The target is a bacterial replication protein.

Target sequence: MTPTSSRIQRVRQAGSEHQVVTVQSPKQASARYCKRPCPDCPWRVDAVGKWPAEAFRASAETAYDMATHTFACHSAGATNPRLCAGFLLRGADHNLSVRLERMHGRVGSDVEDGGQILYPSYVAMAVANGVPSNDPALQACRESYFEAQQVDSGEQ

Starting minibinder sequence: QRRRERELEGLSRRERRAFRELEASPERTYEQFASPKNYKKLYETINEESKEFLRKVNPKMAEALQ

Folding the sequences together gives this model.
Amino acid sequence: MTPTSSRIQRVRQAGSEHQVVTVQSPKQASARYCKRPCPDCPWRVDAVGKWPAEAFRASAETAYDMATHTFACHSAGATNPRLCAGFLLRGADHNLSVRLERMHGRVGSDVEDGGQILYPSYVAMAVANGVPSNDPALQACRESYFEAQQVDSGEQ
Amino acid sequence: QRRRERELEGLSRRERRAFRELEASPERTYEQFASPKNYKKLYETINEESKEFLRKVNPKMAEALQ
Repeated sequence: MTPTSSRIQRVRQAGSEHQVVTVQSPKQASARYCKRPCPDCPWRVDAVGKWPAEAFRASAETAYDMATHTFACHSAGATNPRLCAGFLLRGADHNLSVRLERMHGRVGSDVEDGGQILYPSYVAMAVANGVPSNDPALQACRESYFEAQQVDSGEQ
Repeated sequence: QRRRERELEGLSRRERRAFRELEASPERTYEQFASPKNYKKLYETINEESKEFLRKVNPKMAEALQ
């Protein structure tokens, strides 16, 4: 049976006032993604401190190699979630679901930072927001291609 | 480049299996941050099954919505 609407699979508490919500959404709808970071996007450097460290700890798996869970745009609500532009730009390079959507052309190359300064990787974002750099949740996070290029660009 | 097609298909056995399983799945899965300012909207816009689920897994949130 094919699901016809989005539903909540899991709610995890993140600090005293926040949650991380796992949403399952039907595939028959076209994949939706943000072309630019939303106003509340956690990937924006100017958003530092808006979200508790626990939220980043709980969502770290989105940046693991072969991960199937993705990082949604925070402003979209759960009914019709959209992929976060910051995630697509800096956190999704090894994410299996995003790789599949790109292979099928359902996520294009039309995502831009919109003039916003974004963290270079999930780990950088999480650490900036209070997750210890040695936290077990971050150990499996993959380096972004963006971050890797910054490190290697000066080697001669 | 004769090897180009083989290299483009050079996914590991694990990766090919994972893509196949993912392709067969009827759903996409998202992690989304929620805060006090938007969880009322979340609660109002989701289906009744999901509301019941939230009441079970996060009673503190359900109390906040009363």

All structures and binding changes described here come from a computational model assessing predicted interfaces, not from measurement.

E27V replaces a glutamate in the binder's strand that lies against the target's Pro3, Gln24 and Ser25 and forms a salt bridge with Arg7. The variant shows essentially unchanged predicted binding, so the starting design stays. Valine gives up the salt bridge but keeps the packing, which suggests that the charge pair adds little net benefit.

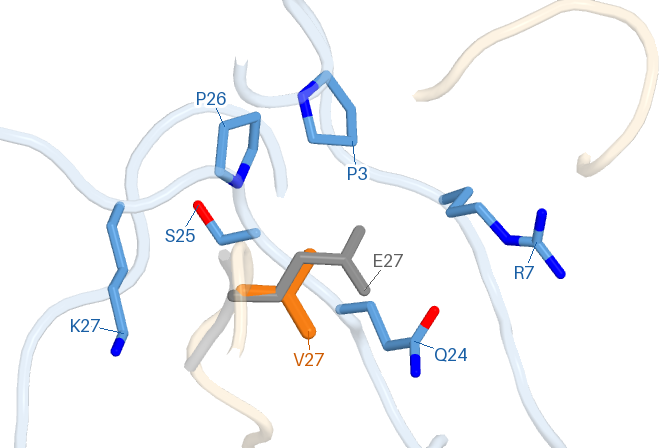
E27V near target Pro3, Arg7, Gln24 and Ser25, with the old side chain gray, the new one orange and target residues blue. The close-ups each come from a single predicted structure, whose polar contacts are dashed; the text counts only contacts that most of the models share.

F33V shrinks a strand residue whose ring sits among the target's Val20, Pro42, Trp51, Ala55, Phe56, Phe71 and His74. This variant is likely to bind about as well as the starting design, and Phe33 stays. Valine reaches only His18, Trp51 and His74 of the target. The contacts do not explain why losing so much hydrophobic packing is tolerated.

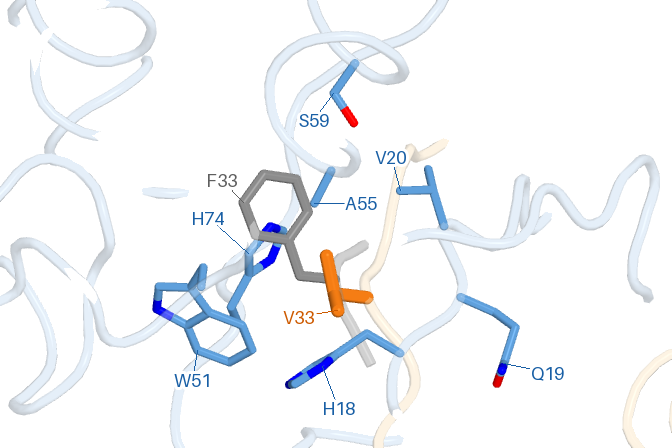
F33V with target His18, Val20, Trp51, Ala55 and His74.

P59E puts a charge in the binder's fifth helix, where the proline makes no lasting contact with the target. The change leaves the binder's predicted hold as it was and is not kept. Glutamate finds no steady partner either, as might be expected away from the interface.

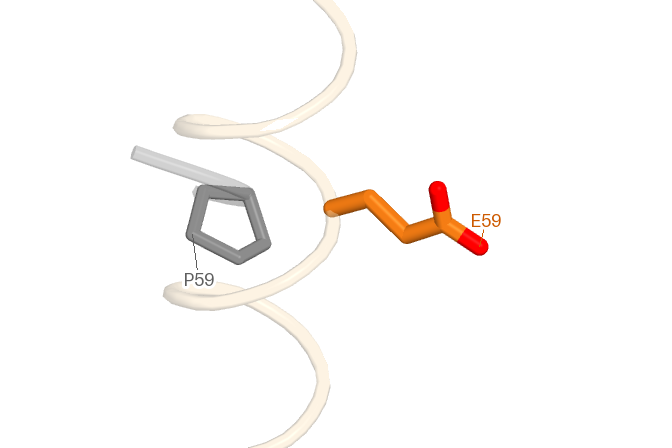
P59E, with no target residue close enough to be drawn.

A34V enlarges a strand residue that meets the target only through a backbone hydrogen bond with Gln19. Modeling suggests that the binder gains affinity, making this the best design so far. Valine preserves the bond and adds packing against the target's Gln19 and Val21. That packing, along with valine's general preference for strands, may account for the gain.

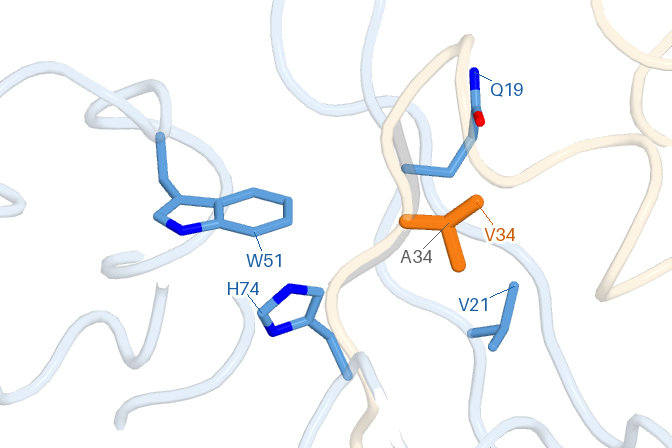
A34V beside target Gln19, Val21, Trp51 and His74.

E27Y/V34R/F53G/N58A alters the binder's strand, fourth helix and a loop. Glu27 pairs with target Arg7, Val34 rests on target Gln19 and Val21, Phe53 covers target Ile8 and Arg10, and Asn58 only grazes the surface. When you make these changes, predicted affinity falls, so the A34V design stays.

Tyr27 hydrogen-bonds to target Arg7, but Arg34 loses the packing on Gln19, and neither Gly53 nor Ala58 holds a contact. Removing the Phe53 ring is a plausible cost, especially as glycine tends to destabilize helices, though its effect is not isolated.

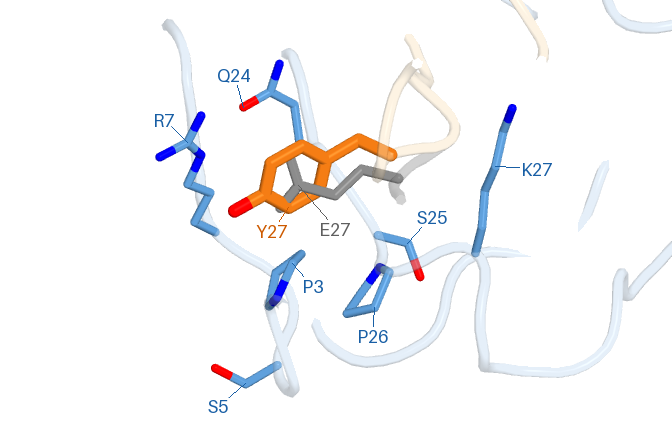
E27Y with target Pro3, Arg7, Gln24 and Ser25.

E27V, now on the A34V background, removes the glutamate that pairs with target Arg7 and touches Gln24 and Ser25. Computed binding is about the same as for the best design so far, and the change is set aside. Valine retains the packing while binder Glu49 takes up a salt bridge with Arg7, possibly compensating for the lost one.

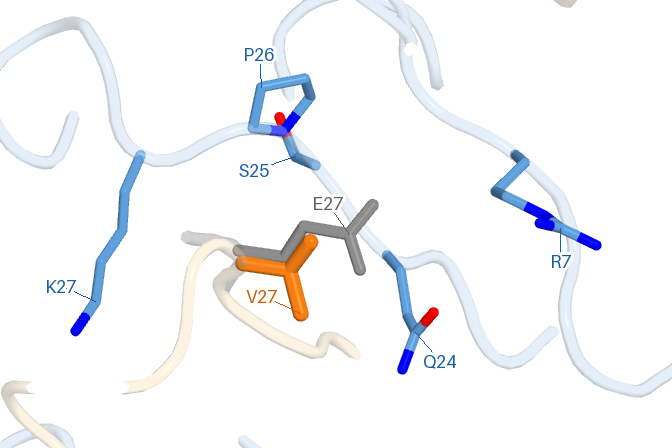
E27V beside target Arg7, Gln24 and Ser25.

E7Y/E27V/V34A/Y43F combines the same change at Glu27 with a reversal at Val34, which contacts target Gln19 and Val21. It also replaces Glu7 and Tyr43, in the binder's first and third helices, neither of which engages the target steadily. This variant is predicted to bind more avidly than the A34V design and becomes the best design so far.

Tyr7 now lies against target Met103, Phe43 against target Ile8 and Val21, and Val27 against target Pro3, Gln24 and Ser25. Ala34 keeps just its backbone bond. The new aromatic contacts with nonpolar side chains could explain the gain, but no single change can take the credit.

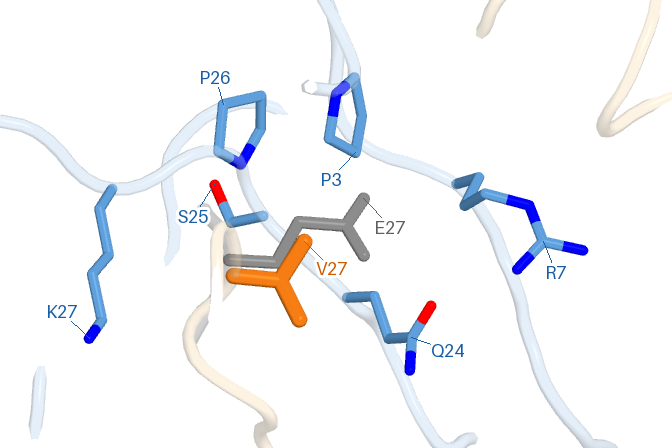
E27V among target Pro3, Arg7, Gln24 and Ser25.

Y30T removes a ring from the binder's strand that touches the target's Ser25, Ala72, Pro81 and Leu83. The modeled hold stays about as it was, and Tyr30 is retained. Threonine packs only against Ala72 but preserves the backbone bond to target Val23, so strand pairing may matter more here than side-chain size.

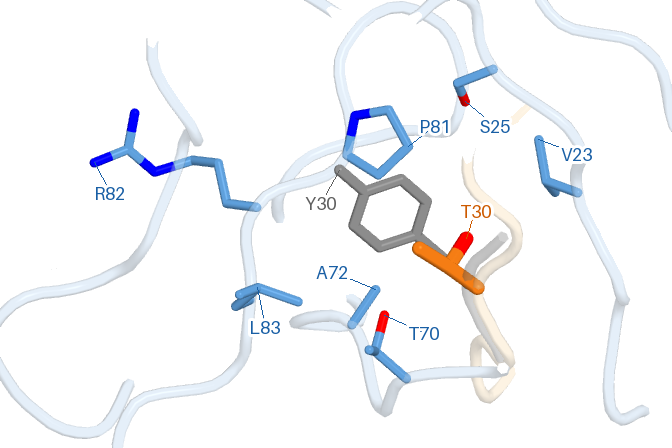
Y30T with target Val23, Ser25, Ala72, Pro81 and Leu83.

R28I replaces a strand arginine that leans on target Lys27 and Ala31 and forms a salt bridge with Glu101, while sitting near the positive Arg106. Modeling suggests that the binder retains its affinity, and the change is not adopted. Isoleucine touches Lys27 and Glu101 and keeps the backbone bond to target Ser25. Losing an attraction and a repulsion together may roughly cancel out.

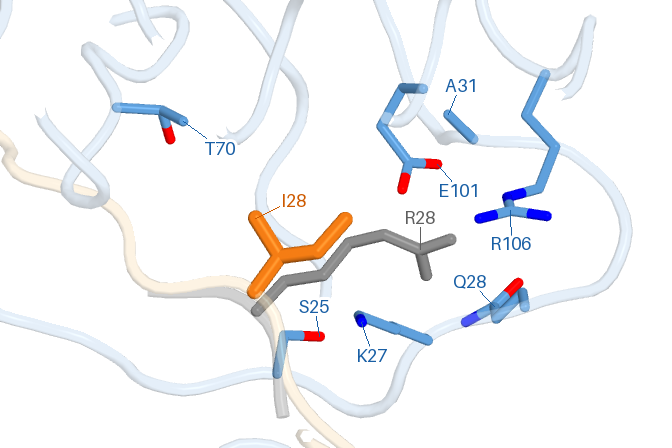
R28I near target Ser25, Lys27, Glu101 and Arg106.

R28T puts a small polar residue in place of that same arginine, the partner of target Glu101. When you make this change, predicted affinity holds, and Arg28 again stays. Threonine keeps only the backbone bond to target Ser25. Arginine, isoleucine and threonine all share that bond, suggesting that it is this position's main contribution.

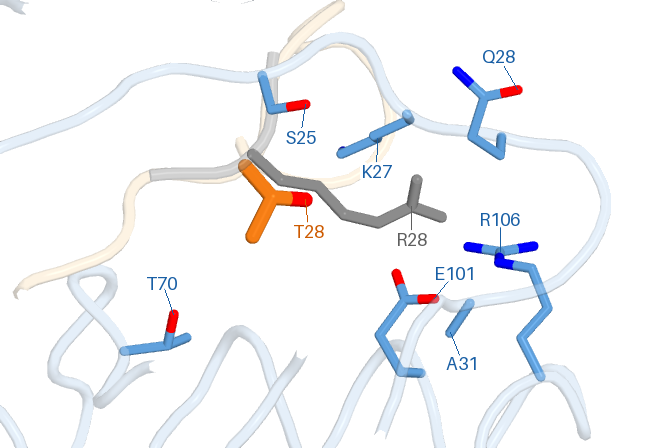
R28T near target Ser25, Lys27, Glu101 and Arg106.

R3L/E15F/T29I/F53I involves three binder helices and the strand. Arg3 hydrogen-bonds to the backbone of target Arg102 and Met103, and Glu15 touches target Met66 and pairs with Arg99. Thr29 sits against target His69, while Phe53 spans target Ile8, Gln9 and Arg10. The variant shows reduced predicted binding and is dropped.

Leu3 loses contact, Phe15 keeps Met66 without the salt bridge, and Ile53 shifts to target Val11. Ile29 adds a contact with target Gln24. The lost polar bonds and ring packing probably outweigh that addition, though their shares cannot be separated.

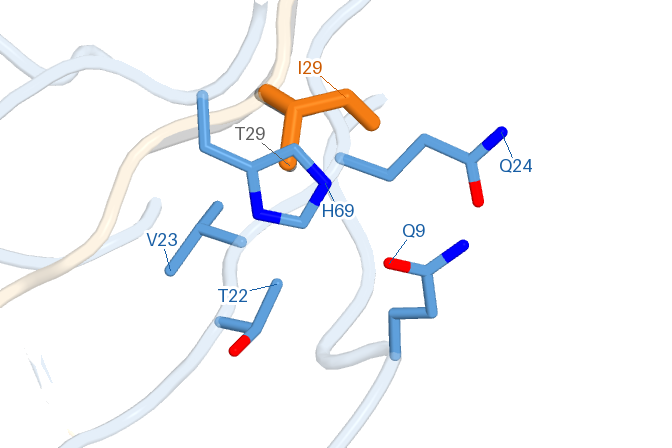
T29I with target Gln9, Thr22, Gln24 and His69.

L22E introduces a charge in the binder's second helix, where leucine nestles among the target's Thr68, Leu96, Ser97 and Leu100. The variant is expected to bind about as well as the best design so far, which stays in place. Glutamate loses Leu100 but keeps the other neighbors and hydrogen-bonds to Ser97, perhaps offsetting the cost of a charge in partly hydrophobic surroundings.

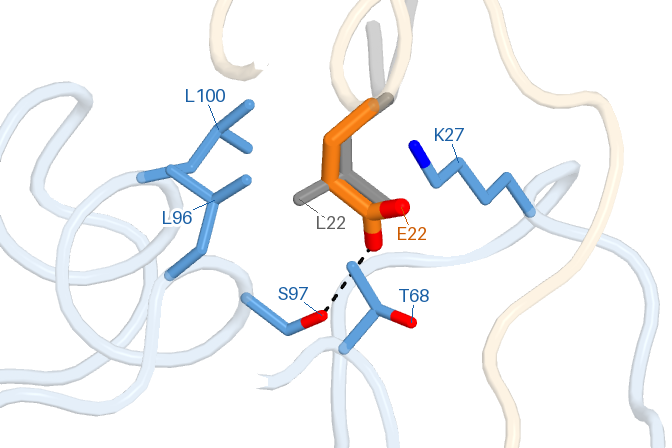
L22E among target Thr68, Leu96, Ser97 and Leu100.

R3K exchanges the first-helix arginine that bonds to the target backbone at Arg102 and Met103. It leaves the predicted hold much as it was and is not carried forward. Lysine only brushes those residues, so the hydrogen bonds appear dispensable, at least while the positive charge remains.

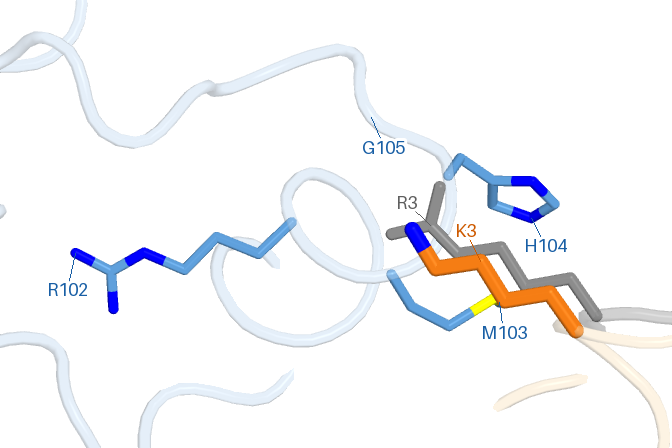
R3K beside target Arg102, Met103 and His104.

Y7D/E23H/T29S/F53I alters binder Tyr7, which rests on target Met103, and second-helix Glu23, which touches target Leu100 and hydrogen-bonds to His104. It also replaces Thr29, next to target His69, and Phe53, over target Ile8 to Arg10. Modeling suggests a large loss of affinity, and the variant is discarded.

Asp7 has no stable contact, His23 keeps only a backbone bond to target Lys27, and Ile53 scarcely reaches the surface. Ser29 preserves threonine's contacts. The loss therefore seems more likely to arise in the helices, although this variant cannot establish that.

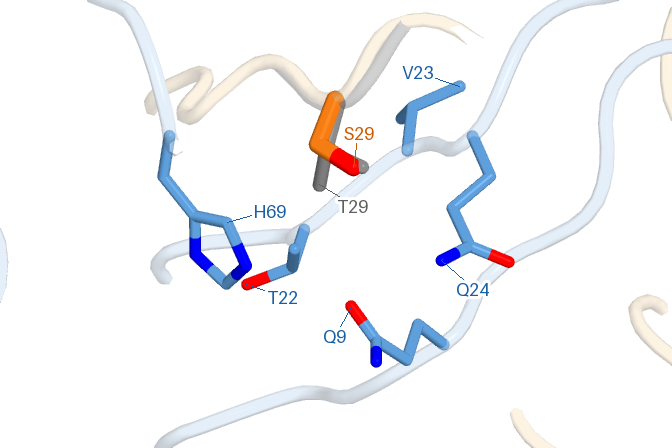
T29S with target Gln9, Thr22, Gln24 and His69.

P26R changes the loop just before the binder's strand, where proline touches target Pro3 and makes a backbone bond with Lys27. When you put arginine here, computed affinity holds steady, and Pro26 stays. The side chain contacts target Thr2 instead, while the backbone bond survives, which may be why such a different residue is tolerated.

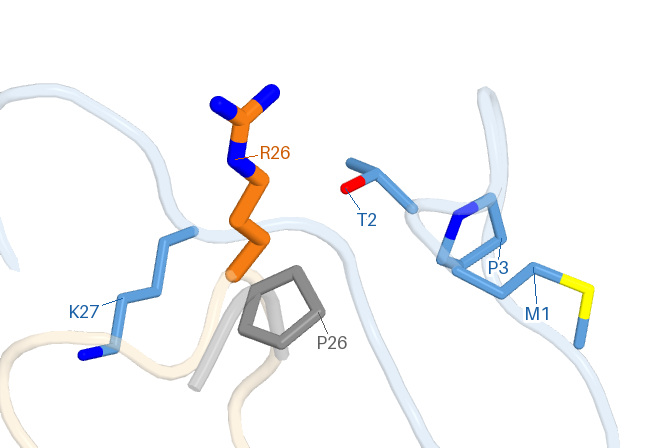
P26R near target Thr2, Pro3 and Lys27.

E23Y/T29M/A34S/N47G replaces binder Glu23, bonded to target His104, and the strand residues Thr29 and Ala34, paired with target Thr70 and Gln19. It also removes the loop residue Asn47, which hydrogen-bonds to target Ser5 and Ser6. The variant shows sharply reduced binding in the model and is not kept.

Tyr23 lies against target Leu100 and His104 without hydrogen-bonding, and Gly47 loses contact. Met29 and Ser34 keep their backbone pairing and add packing. The missing polar bonds are a reasonable explanation, but the bulkier methionine could also contribute.

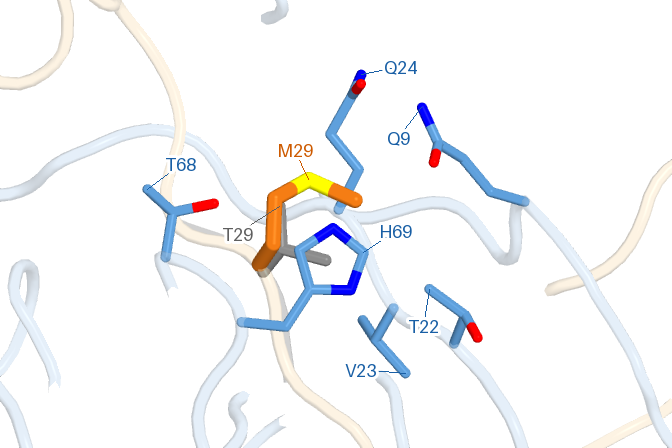
T29M among target Gln9, Gln24, Thr68 and His69.

F19Y adds a hydroxyl to a ring in the binder's second helix that rests on target Leu100. This variant is predicted to bind less avidly than the best design so far, so Phe19 stays. Tyrosine touches both Leu100 and Met103, yet binder Glu15 loses its salt bridge to target Arg99, and binder Arg3 its bond to Met103. The hydroxyl may suit this nonpolar patch poorly and unsettle its neighbors.

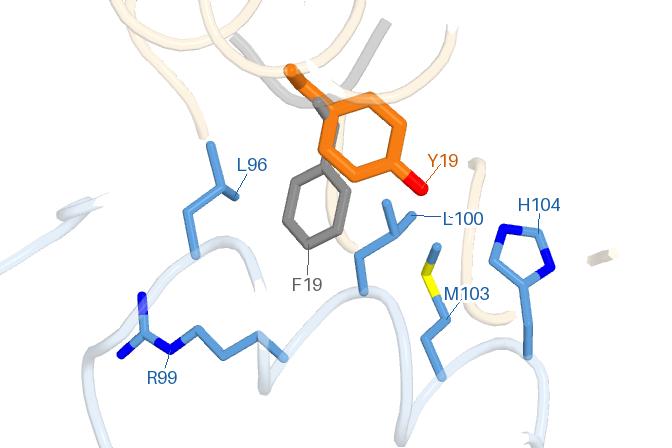
F19Y with target Leu96, Arg99, Leu100 and Met103.

T45G removes the side chain of a binder loop residue that only skims target Thr79. It leaves the predicted hold much tighter and is kept. Glycine also makes little contact with Thr79. Elsewhere, binder Gln32 and Asn38 gain hydrogen bonds to the target backbone at Cys73 and His74, while binder Phe33 lets go of His74. Glycine may allow a more favorable loop shape, since its own contacts do not explain the gain.

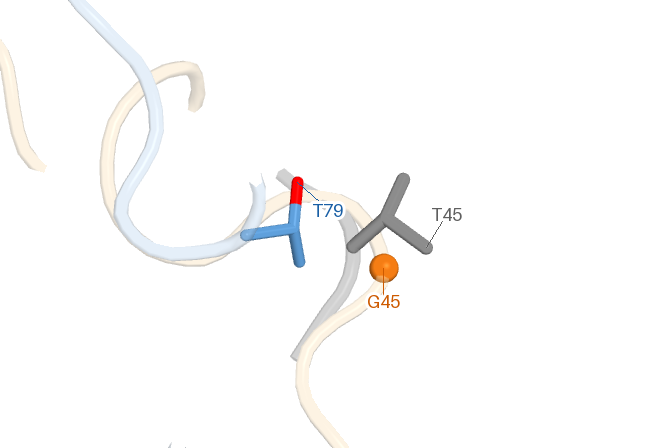
T45G beside target Thr79.

The best design overall is E7Y/E27V/Y43F/T45G, with position 34 back at alanine. It is predicted to bind far better than the starting design.

Final sequence: QRRRERYLEGLSRRERRAFRELEASPVRTYEQFASPKNYKKLFEGINEESKEFLRKVNPKMAEALQ

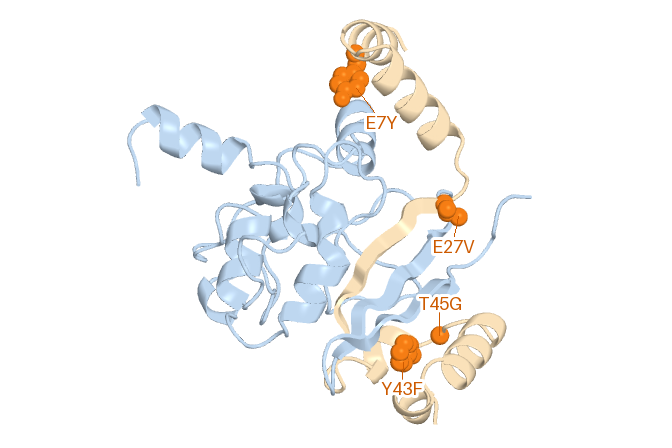
The final complex, with the target pale blue, the binder pale orange and side chains that differ from the start as orange spheres.

For this target, the predictions favor a binder strand, residues 28 to 34, that pairs through its backbone with the target's Gln19 to Ser25 stretch and with Thr70 and Ala72. Binder Glu31 adds salt bridges to target Arg10 and Arg12, though its importance is untested. Positions 27, 28, 30 and 33 each tolerate a smaller side chain, and position 34 suits a small nonpolar one, with valine favored over alanine when changed alone.

Around the strand, the predictions favor aromatic rings on nonpolar patches: Tyr7 on target Met103, Phe19 on target Leu100, and Phe43 and Phe53 on target Ile8. They also favor keeping the polar links from Glu23 to target His104 and from Asn47 to target Ser5 and Ser6. Except for Phe19, these preferences rest on combined changes, whereas glycine at loop position 45 gives a large predicted gain by itself. The models argue against tyrosine at position 19, and against combinations that strip away the Phe53 ring or those polar links, even when they add packing elsewhere.